# Reshaping a nanobody's interface with an exonuclease

The starting design is a nanobody that sits against an exonuclease with all three of its binding loops, CDR1, CDR2 and CDR3, in contact. All structures and binding effects described here are computed predictions, not measurements.

The target sequence: MIFTNSITGVNVYDMEQGSDDWKLHRLGVVTASRAHDIIKTGKAKGSYSESRKAYMLELIAQVCTGLVPDSASFKQAEWGHENEPLAREAYEALEFVSVNQCGLIYSDESMRCAISPDGIMEDRGLEIKNPFTSQVHIATLLDGKIKPEYVTQCQYSLWVTGLDRWDFASFDWRMRGRPENRLVVIPQYRDEEVMARFDEEIPKFCAEMDEALERLGFKFGQQWERI

The starting nanobody: EVQLVESGGGLVQPGGSLRLSCAASGFSLGNFIMSWVRQAPGKGLEWVATISRGGSRTDYVDSVQGRFTISRDNAKKSLYLQMNSLRAEDTAVYYCARVVLNFVSNRYKITKRGQGTLVTVSS

Structure prediction before any mutation:
């Protein structure tokens, strides 16, 4: 793992998530929220999903243009951002820990893979979801289950960090009655089958991306070089 | 079950060589920064060497720099320490260690280590 982008010389760990610098240092980089698109299979035996190709093209475009993707501002995204500090405070109170915030962590010196955790601690990371619709939170409370893409997101974060545990937390302050129903925490532990899939599929994805970049006259890292 | 098993220790004369091996099981070795640490009789644990996930970067304590070489074979789930030009002060129990960066202190934290292998350097 590394905390400095070797091309820009900037410490990315200390960045504020959502800042312009933070967005810049993620250009062309595989991240946790899209990791499931890399390993998702298609309908045909031994094929990849269409979302894998779509994600690769997004990253290629970021390298080739050096432009931060437009973020759609909509109620679900605003809700998530507004509630994240409250969710983190509730988690700290429940777990009796201090949660550190950080900007970005690269998996290694290649800077091909990174995470932007919602919290980091000595022994674990934290992934927070603040669902806009309370039914989603209630389903997590009642069933104790997590959407497969969120499980993959936690597993990718474990793959990047080498930690043994990543807590998934669902939070909804609107829950009336017992305060403990506002937060549910479900620990995620390393699944070595998933780790092995990332060990195989992420390098393949990056190599295919590099082949496409070369055909267009680009190299990974150029998105961070001054024109 | 996560396990690390060291081997290759023994008695050797000053100036001699030994090669330590560590067999890993129950986890993906390639996902982890790995270290060798040692404990001399009556002393605390000393950090000896560290190797990156892919093996491209290595770091050593000053006292072994140029004499010891850490290496790994992720396909064989193995870690190695080649120890050359051994000295009496290298006498210790050597441990293979799986480490993770403590993000708060910015120090490596041992998450697993083996039972150790004894290295004795004596005339």
């Amino acid at each position: 793992m590394i905390f400095t982008n070797s091309i820009t010389g900037v410490n990315v760990y200390d960045m504020e998530q959502g800042s312009d610098d933070w967005k810049l240092h993620r250009l062309g980089v595989v991240t946790a929220s899209r990791a499931h698109d890399i390993i998702k299979t298609g309908k045909a035996k031994g094929s990849y999903s269409e979302s894998r190709k779509a994600y690769m093209l997004e990253l290629i475009a970021q390298v080739c243009t050096g432009l931060v993707p437009d973020s759609a501002s909509f109620k679900q995204a605003e809700w998530g951002h507004e509630n994240e500090p409250l969710a983190r405070e509730a988690y700290e109170a429940l777990e009796f820990v201090s949660v550190n915030q950080c900007g970005l962590i690269y998996s290694d010196e290649s800077m091909r893979c990174a995470i932007s955790p919602d919290g980091i601690m000595e022994d674990r990371g934290l992934e927070i979801k603040n669902p806009f619709t309370s039914q989603v939170h209630i389903a997590t409370l009642l069933d104790g289950k997590i959407k497969p893409e969120y499980v993959t997101q936690c597993q990718y974060s474990l793959w990047v960090t080498g930690l043994d545990r990543w807590d998934f937390a669902s939070f909804d302050w609107r829950m009336r009655g017992r305060p403990e129903n506002r937060l549910v925490v479900i620990p995620q532990y390393r699944d070595e089958e998933v780790m092995a899939r990332f060990d195989e599929e992420i390098p393949k994805f990056c190599a295919e991306m590099d082949e496409a970049l070369e055909r267009l006259g680009f190299k990974f890292g150029q998105q961070w070089e001054r024109i | 079950e996560v396990q690390l098993v060291e081997s290759g220790g023994g008695l050797v004369q000053p100036g001699g060589s030994l090669r330590l091996s560590c067999a890993a099981s129950g986890f993906s070795l390639g996902n982890f920064i790995m270290s060798w640490v040692r404990q001399a009789p009556g002393k605390g644990l000393e950090w000896v060497a560290t190797i990156s996930r892919g093996g491209s970067r290595t770091d050593y304590v000053d006292s072994v720099q140029g004499r010891f070489t850490i290496s790994r074979d992720n396909a064989k789930k193995s870690l190695y320490l080649q120890m050359n030009s051994l000295r009496a002060e290298d006498t210790a129990v050597y441990y293979c260690a799986r480490v993770v960066l403590n993000f708060v202190s910015n120090r490596y934290k041992i998450t697993k280590r083996g039972q150790g292998t004894l290295v004795t350097v004596s005339s």

Residues are numbered sequentially along each chain, not by an antibody scheme.

In the binder's CDR1, S28 hydrogen-bonds to target D199, N31 rests on and hydrogen-bonds to target W159, and F32 lies against target G162 and R190. From CDR2, R53 makes a hydrogen bond to the backbone of target V160.

CDR3 supplies mostly nonpolar contact. Its F103 nestles among target M1, F3, Y13, I105, I120 and L163. Around it, V100 meets target G162 and L163, L101 meets target F3, and N102 and V104 lean on target E122.

Each mutant is built on the best design so far and compared with it. Replacements always refer to binder residues.

## 1. R53A/K109N

This mutant trims R53, which hydrogen-bonds to the backbone of target V160, and replaces K109, which grazes target E122. In the prediction, R53A/K109N behaves as a compromised binder, so the starting design stays.

The mutant's pose is too uncertain to read contacts from. Alanine cannot make the arginine's hydrogen bond, and both replacements remove a positive charge near an acidic surface, so either could be responsible.

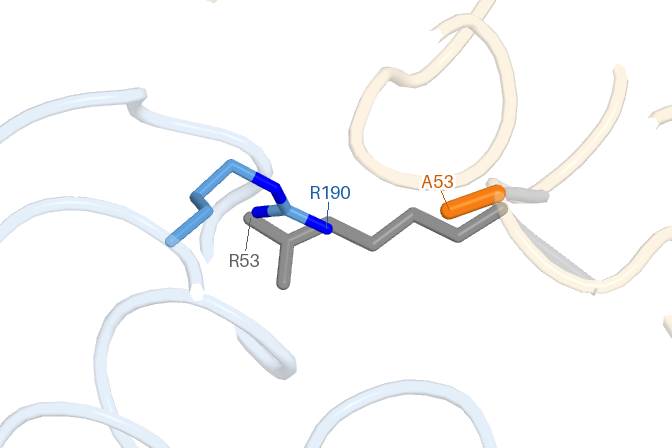
R53A near target R190, with the old binder laid onto the new pose, the old side chain in gray, the new one in orange and the target in blue. In every panel, a dashed line is a polar contact in that particular model; the discussion ignores those that don't recur across predictions.

## 2. N102K/K109Y

Both replacements are near target E122, which binder N102 rests against and K109 only brushes. The bottom line on N102K/K109Y is poorer predicted binding, and the pair is dropped.

No reliable placement emerges. A lysine beside a glutamate looks attractive, but proximity does not guarantee a salt bridge, and its effect cannot be separated from that of the tyrosine.

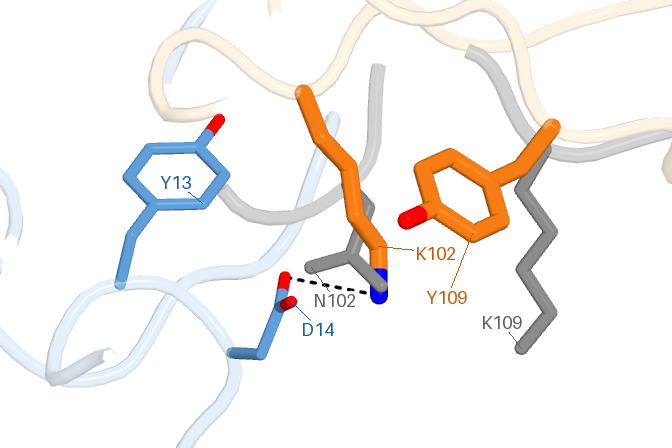
N102K/K109Y with target Y13 and D14, the old binder overlaid on the new pose.

## 3. G26H

G26 in CDR1 makes only glancing contact with target E192, and here it becomes histidine. The G26H variant is predicted to be a stronger binder than the starting design, and it becomes the best design so far.

H26 still only skims target E192, while over in CDR3, V104 gains contact with target M121. The benefit may come from a subtle change in how the loops settle, since the histidine's own contacts do not explain it.

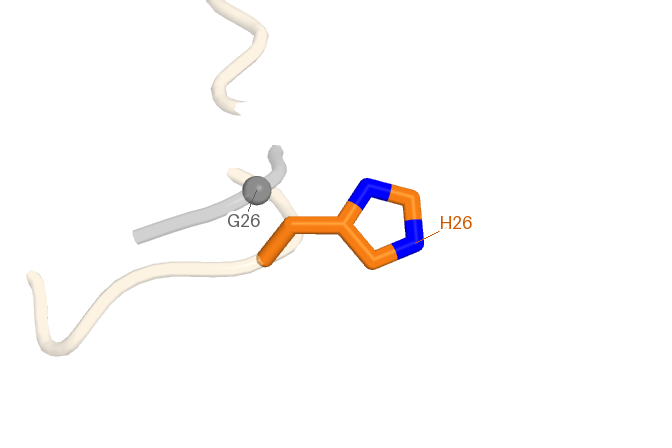
G26H, with no target residue close enough to be drawn.

## 4. F32W/V104M

Two nonpolar side chains grow: F32, which lies against target G162 and R190, and V104, which now touches target N100 and M121. With F32W/V104M, the complex is expected to form far less readily, and neither replacement is kept.

The modelled binder finds no dependable position. Extra bulk could crowd a close fit at either site, or at both.

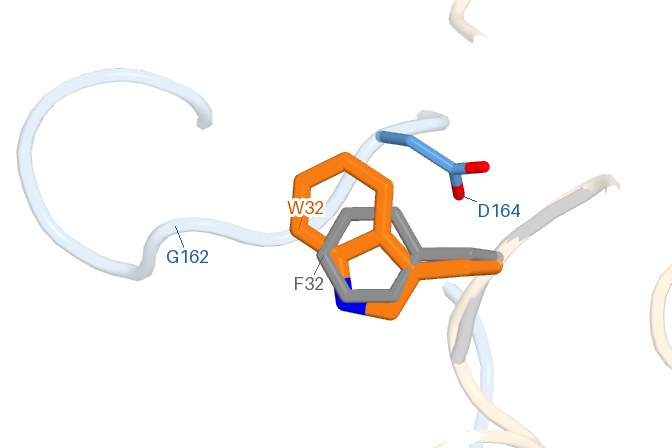
F32W with target G162 and D164, the old binder overlaid on the new pose.

## 5. F32Y

This replacement adds just a hydroxyl to the ring that sits against target G162 and R190. As far as predicted binding goes, F32Y is strongly detrimental, so phenylalanine stays.

The new contacts are uncertain, but the loss belongs to this one position. There may be no room at the tip of the ring, or the hydroxyl may be buried without a hydrogen-bond partner.

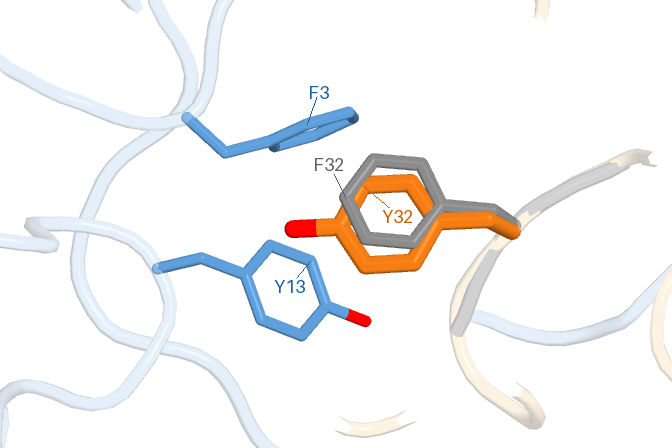
F32Y with target F3 and Y13, the old binder overlaid on the new pose.

## 6. S28R

Binder S28, which hydrogen-bonds to D199 on a target helix, becomes a long, positively charged arginine. In the model, S28R behaves as a severely compromised binder and is set aside.

There is no trustworthy pose to show a salt bridge with the aspartate. A plausible reading is that this arrangement of CDR1 depends on serine's short hydrogen bond, whose geometry arginine cannot copy despite its complementary charge.

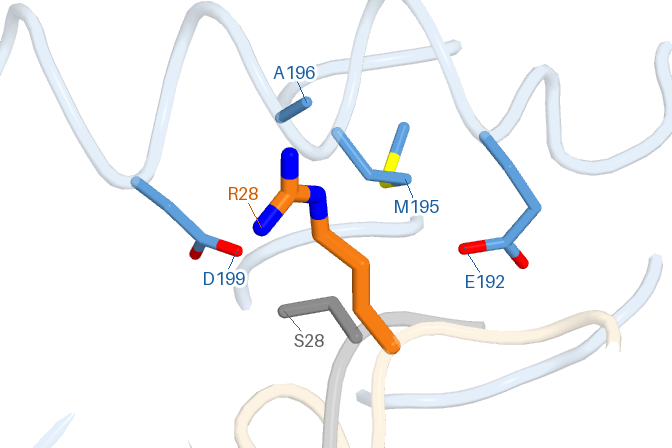
S28R with target E192, M195, A196 and D199.

## 7. F27N

Binder F27, which has only a light touch on target E192, gives way to a small polar asparagine. The bottom line on F27N is much poorer computed binding, and F27 is retained.

The mutant cannot be placed with confidence, and so faint a contact hardly explains the loss. An aromatic residue here often tucks into the nanobody itself, so F27 may hold CDR1 in shape.

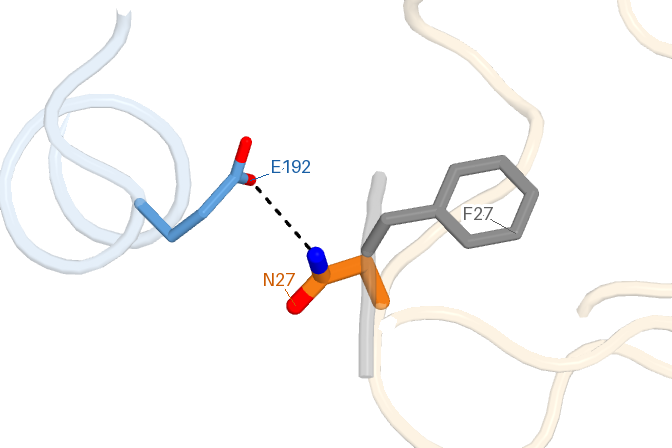
F27N near target E192, the old binder overlaid on the new pose.

## 8. V104A

This mutant shortens binder V104, which rests against target N100 and M121. The V104A variant is predicted to be a far weaker binder than the best design so far, so valine stays.

Its pose is unresolved. Alanine probably gives up useful nonpolar contact. Valine's compact, branched shape may matter too, although the earlier methionine came with F32W and cannot be judged alone.

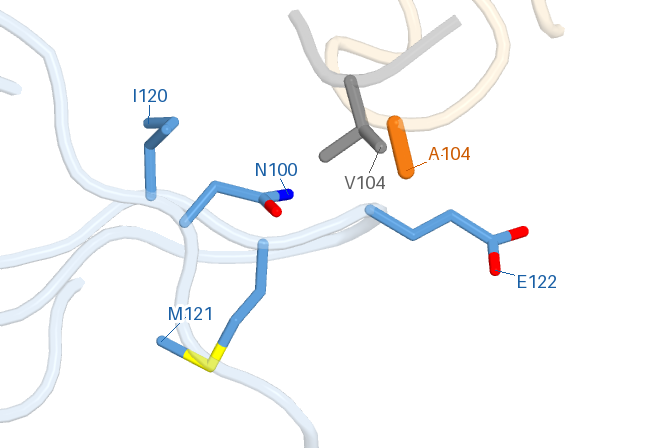
V104A with target N100, I120, M121 and E122.

## 9. R53E/R98Y/N106L

In the best design so far, R53 hydrogen-bonds to the backbone of target S107, W159 and V160. Binder R98 forms a salt bridge with target D164, and N106 grazes target F3. With R53E/R98Y/N106L, the modelled complex forms much less readily, and all three are discarded.

No clear binding geometry remains. Glutamate cannot donate hydrogen bonds as arginine does, and tyrosine cannot keep the salt bridge. Losing the arginines is a likely cause, but no single replacement is isolated.

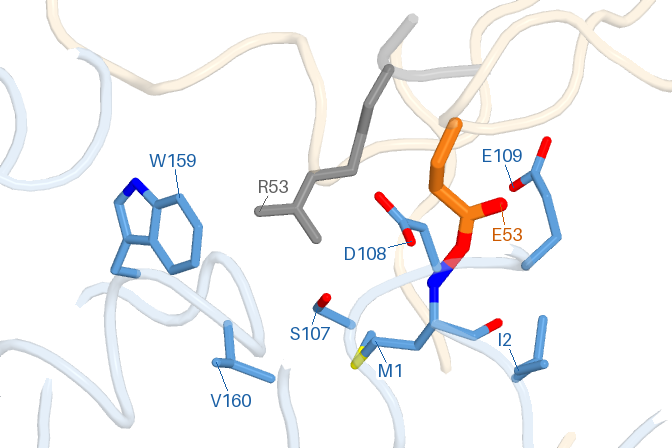
R53E with nearby target residues, including S107, D108, E109, W159 and V160.

## 10. F32E

The binder ring lying against target G162 and R190 is exchanged for a negatively charged glutamate. For binding the target, F32E is predicted to be highly detrimental, and it is not kept.

Glutamate could in principle pair with target R190, but no credible pose supports that. Together with F32Y, this suggests that the site prefers a flat ring of limited length.

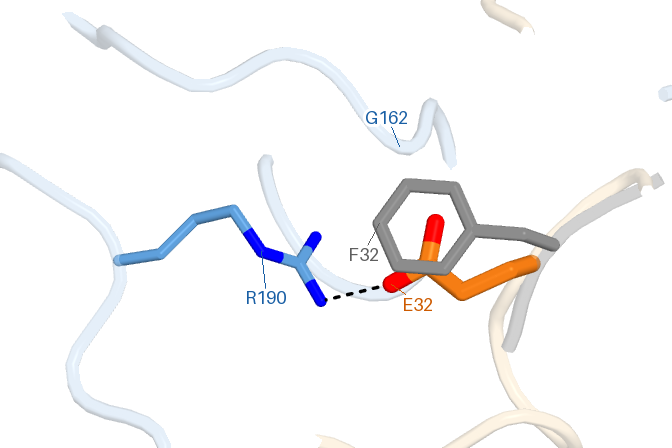
F32E with target G162 and R190.

## 11. S28T

Threonine keeps the hydroxyl with which S28 bonds to target D199 and adds a methyl group. S28T behaves as a badly compromised binder in the prediction, leaving G26H as the only replacement carried forward at this point.

The placement is again doubtful. Branching next to the backbone may turn the hydroxyl away or strain the loop, so even a conservative replacement can be costly.

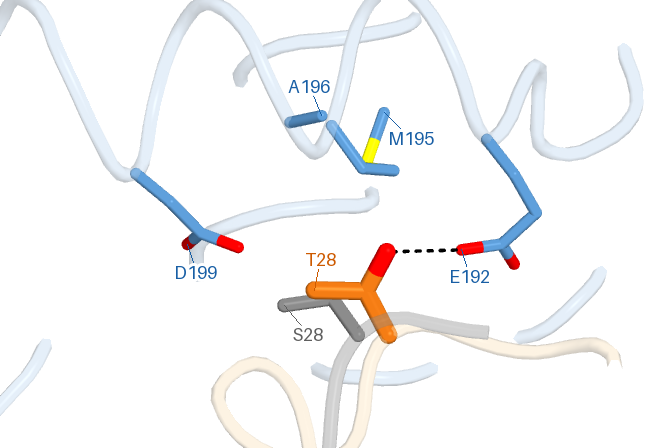
S28T with target E192, M195, A196 and D199.

## 12. I33V/V100T/K109R

Binder V100 sits against target G162 and L163, while I33 and K109 have no consistent target contact in the best design so far. The bottom line on I33V/V100T/K109R is improved predicted binding, and all three join G26H.

The binder shifts. V33 brushes target G9, T100 stays against target L163, and R109 reaches target I2, while L101 loses its contact with target F3. Arginine's longer reach may help, or the two subtler replacements may let the loops seat better. The credit belongs to the set.

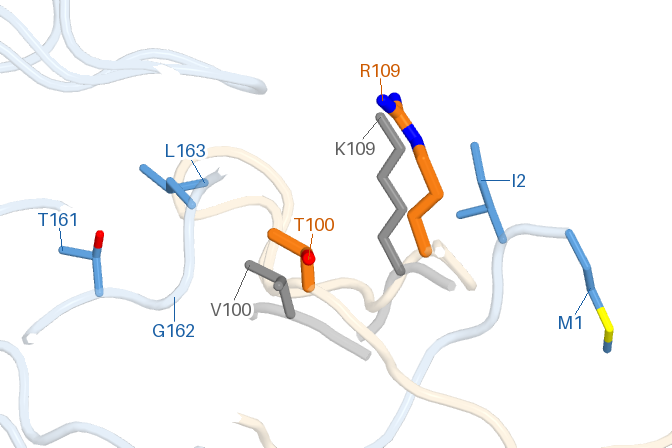
V100T/K109R with target M1, I2, T161, G162 and L163.

## 13. F32H/S52G/L101F

Binder F32 still lies against target G162 and R190. S52 lightly touches target T8, G9 and E109, and L101 skims target E122 and L163. The F32H/S52G/L101F variant is predicted to bind about as well as the best design so far, and it is not adopted.

The pose moves. H32 keeps the old ring's contacts and adds a hydrogen bond to target R190, G52 has no lasting contact, and F101 settles on target M1 and F3. Binder N102 gains a hydrogen bond to target E122, while F103 meets target Y13 and forms a backbone-to-backbone hydrogen bond with E122.

These additions bring no net gain, perhaps because a more flexible G52 offsets them. Histidine's apparent tolerance in this combination fits a preference for a compact ring at position 32.

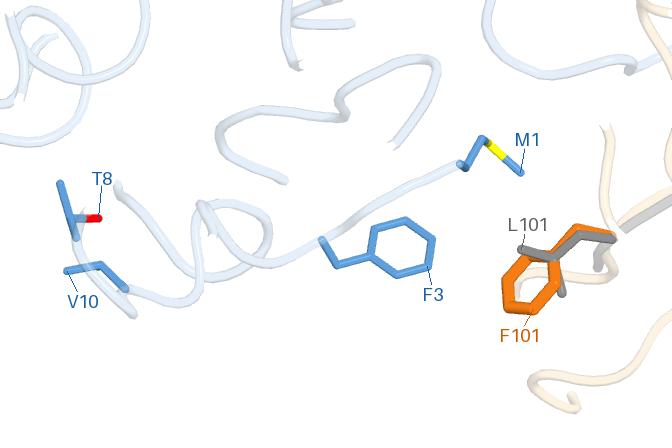
L101F with target M1, F3, T8 and V10.

## 14. S28L/N31H

Binder S28 hydrogen-bonds to target D199. N31 rests on target W159 and hydrogen-bonds to its backbone and to target R190. With S28L/N31H, the complex is predicted to form more readily, and both replacements are kept.

The binder repositions, with H31 hydrogen-bonding to target E192 and L28 just grazing it. Binder V33 and S52 gain contact with target I7, and L101 with target N5. In exchange, F32 leaves target G162, R53 loses its bond to the backbone of target V160, and S56 loses one to target E109.

Arginine and threonine at position 28 are each very costly alone, so why is leucine accepted? The new pose may make the bond to D199 dispensable, with H31 providing another anchor. Neither replacement is tested alone, and the background has changed since those mutants.

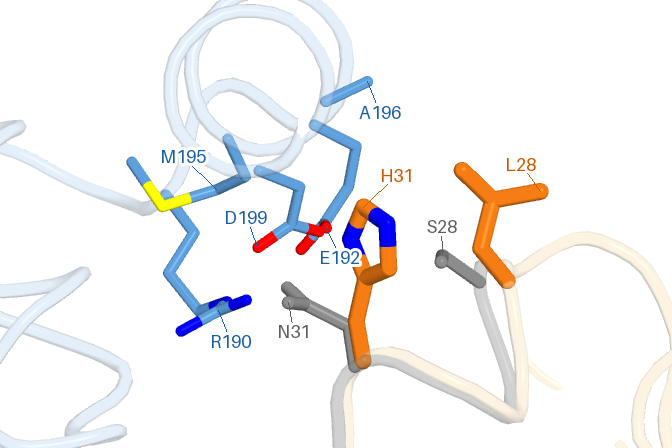
S28L/N31H with target R190, E192, M195, A196 and D199, the old binder overlaid on the new pose.

## What this target wants from a binder

The best design overall is G26H/S28L/N31H/I33V/V100T/K109R. It is predicted to bind far better than the start, and its interface is modelled with confidence.

Its sequence: EVQLVESGGGLVQPGGSLRLSCAASHFLLGHFVMSWVRQAPGKGLEWVATISRGGSRTDYVDSVQGRFTISRDNAKKSLYLQMNSLRAEDTAVYYCARVTLNFVSNRYRITKRGQGTLVTVSS

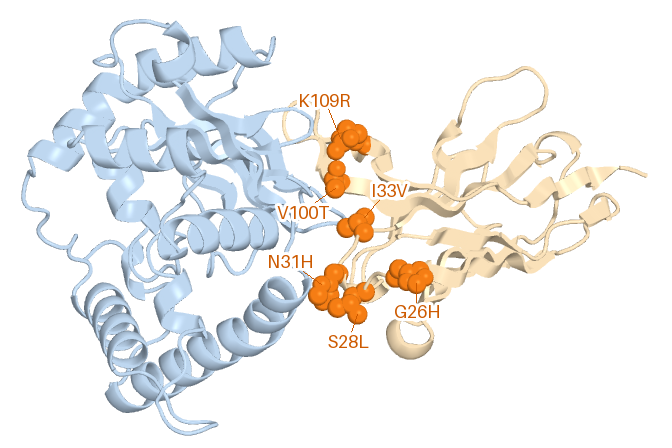
The whole final complex, with the target in pale blue, the binder in pale orange and the side chains that differ from the start as orange spheres.

The predictions favor a largely nonpolar CDR3 centre. Binder F103, never replaced here, sits among target V10, V12, I105, I120, T161 and L163. Beside it, T100 meets target L163, L101 meets target F3 and N5, and N102 meets target E122. Position 104, against target M121 and E122, favors valine over the smaller alanine. A second patch forms around target I7, surrounded by binder V33, T50, S52, R57, D59 and Y108.

Around these patches, the favored design offers arginines to the target's acidic residues: R57 pairs with target E109, R98 pairs with target D164, and R109 lies against target D123. Binder N106 and Y108 hydrogen-bond to target N5. In CDR1, it has H31 as a hydrogen-bond partner for target E192 and a compact ring at 32 against target R190 and E192. Histidine is favored at 26 despite making little contact.

The predictions argue against tyrosine or glutamate at binder position 32, asparagine in place of F27, shrinking V104, and combinations that strip away interface arginines. They also disfavor arginine or threonine at 28 while serine bonds to target D199. That serine is given up with a predicted gain only when leucine arrives together with H31 and the binder takes a new pose.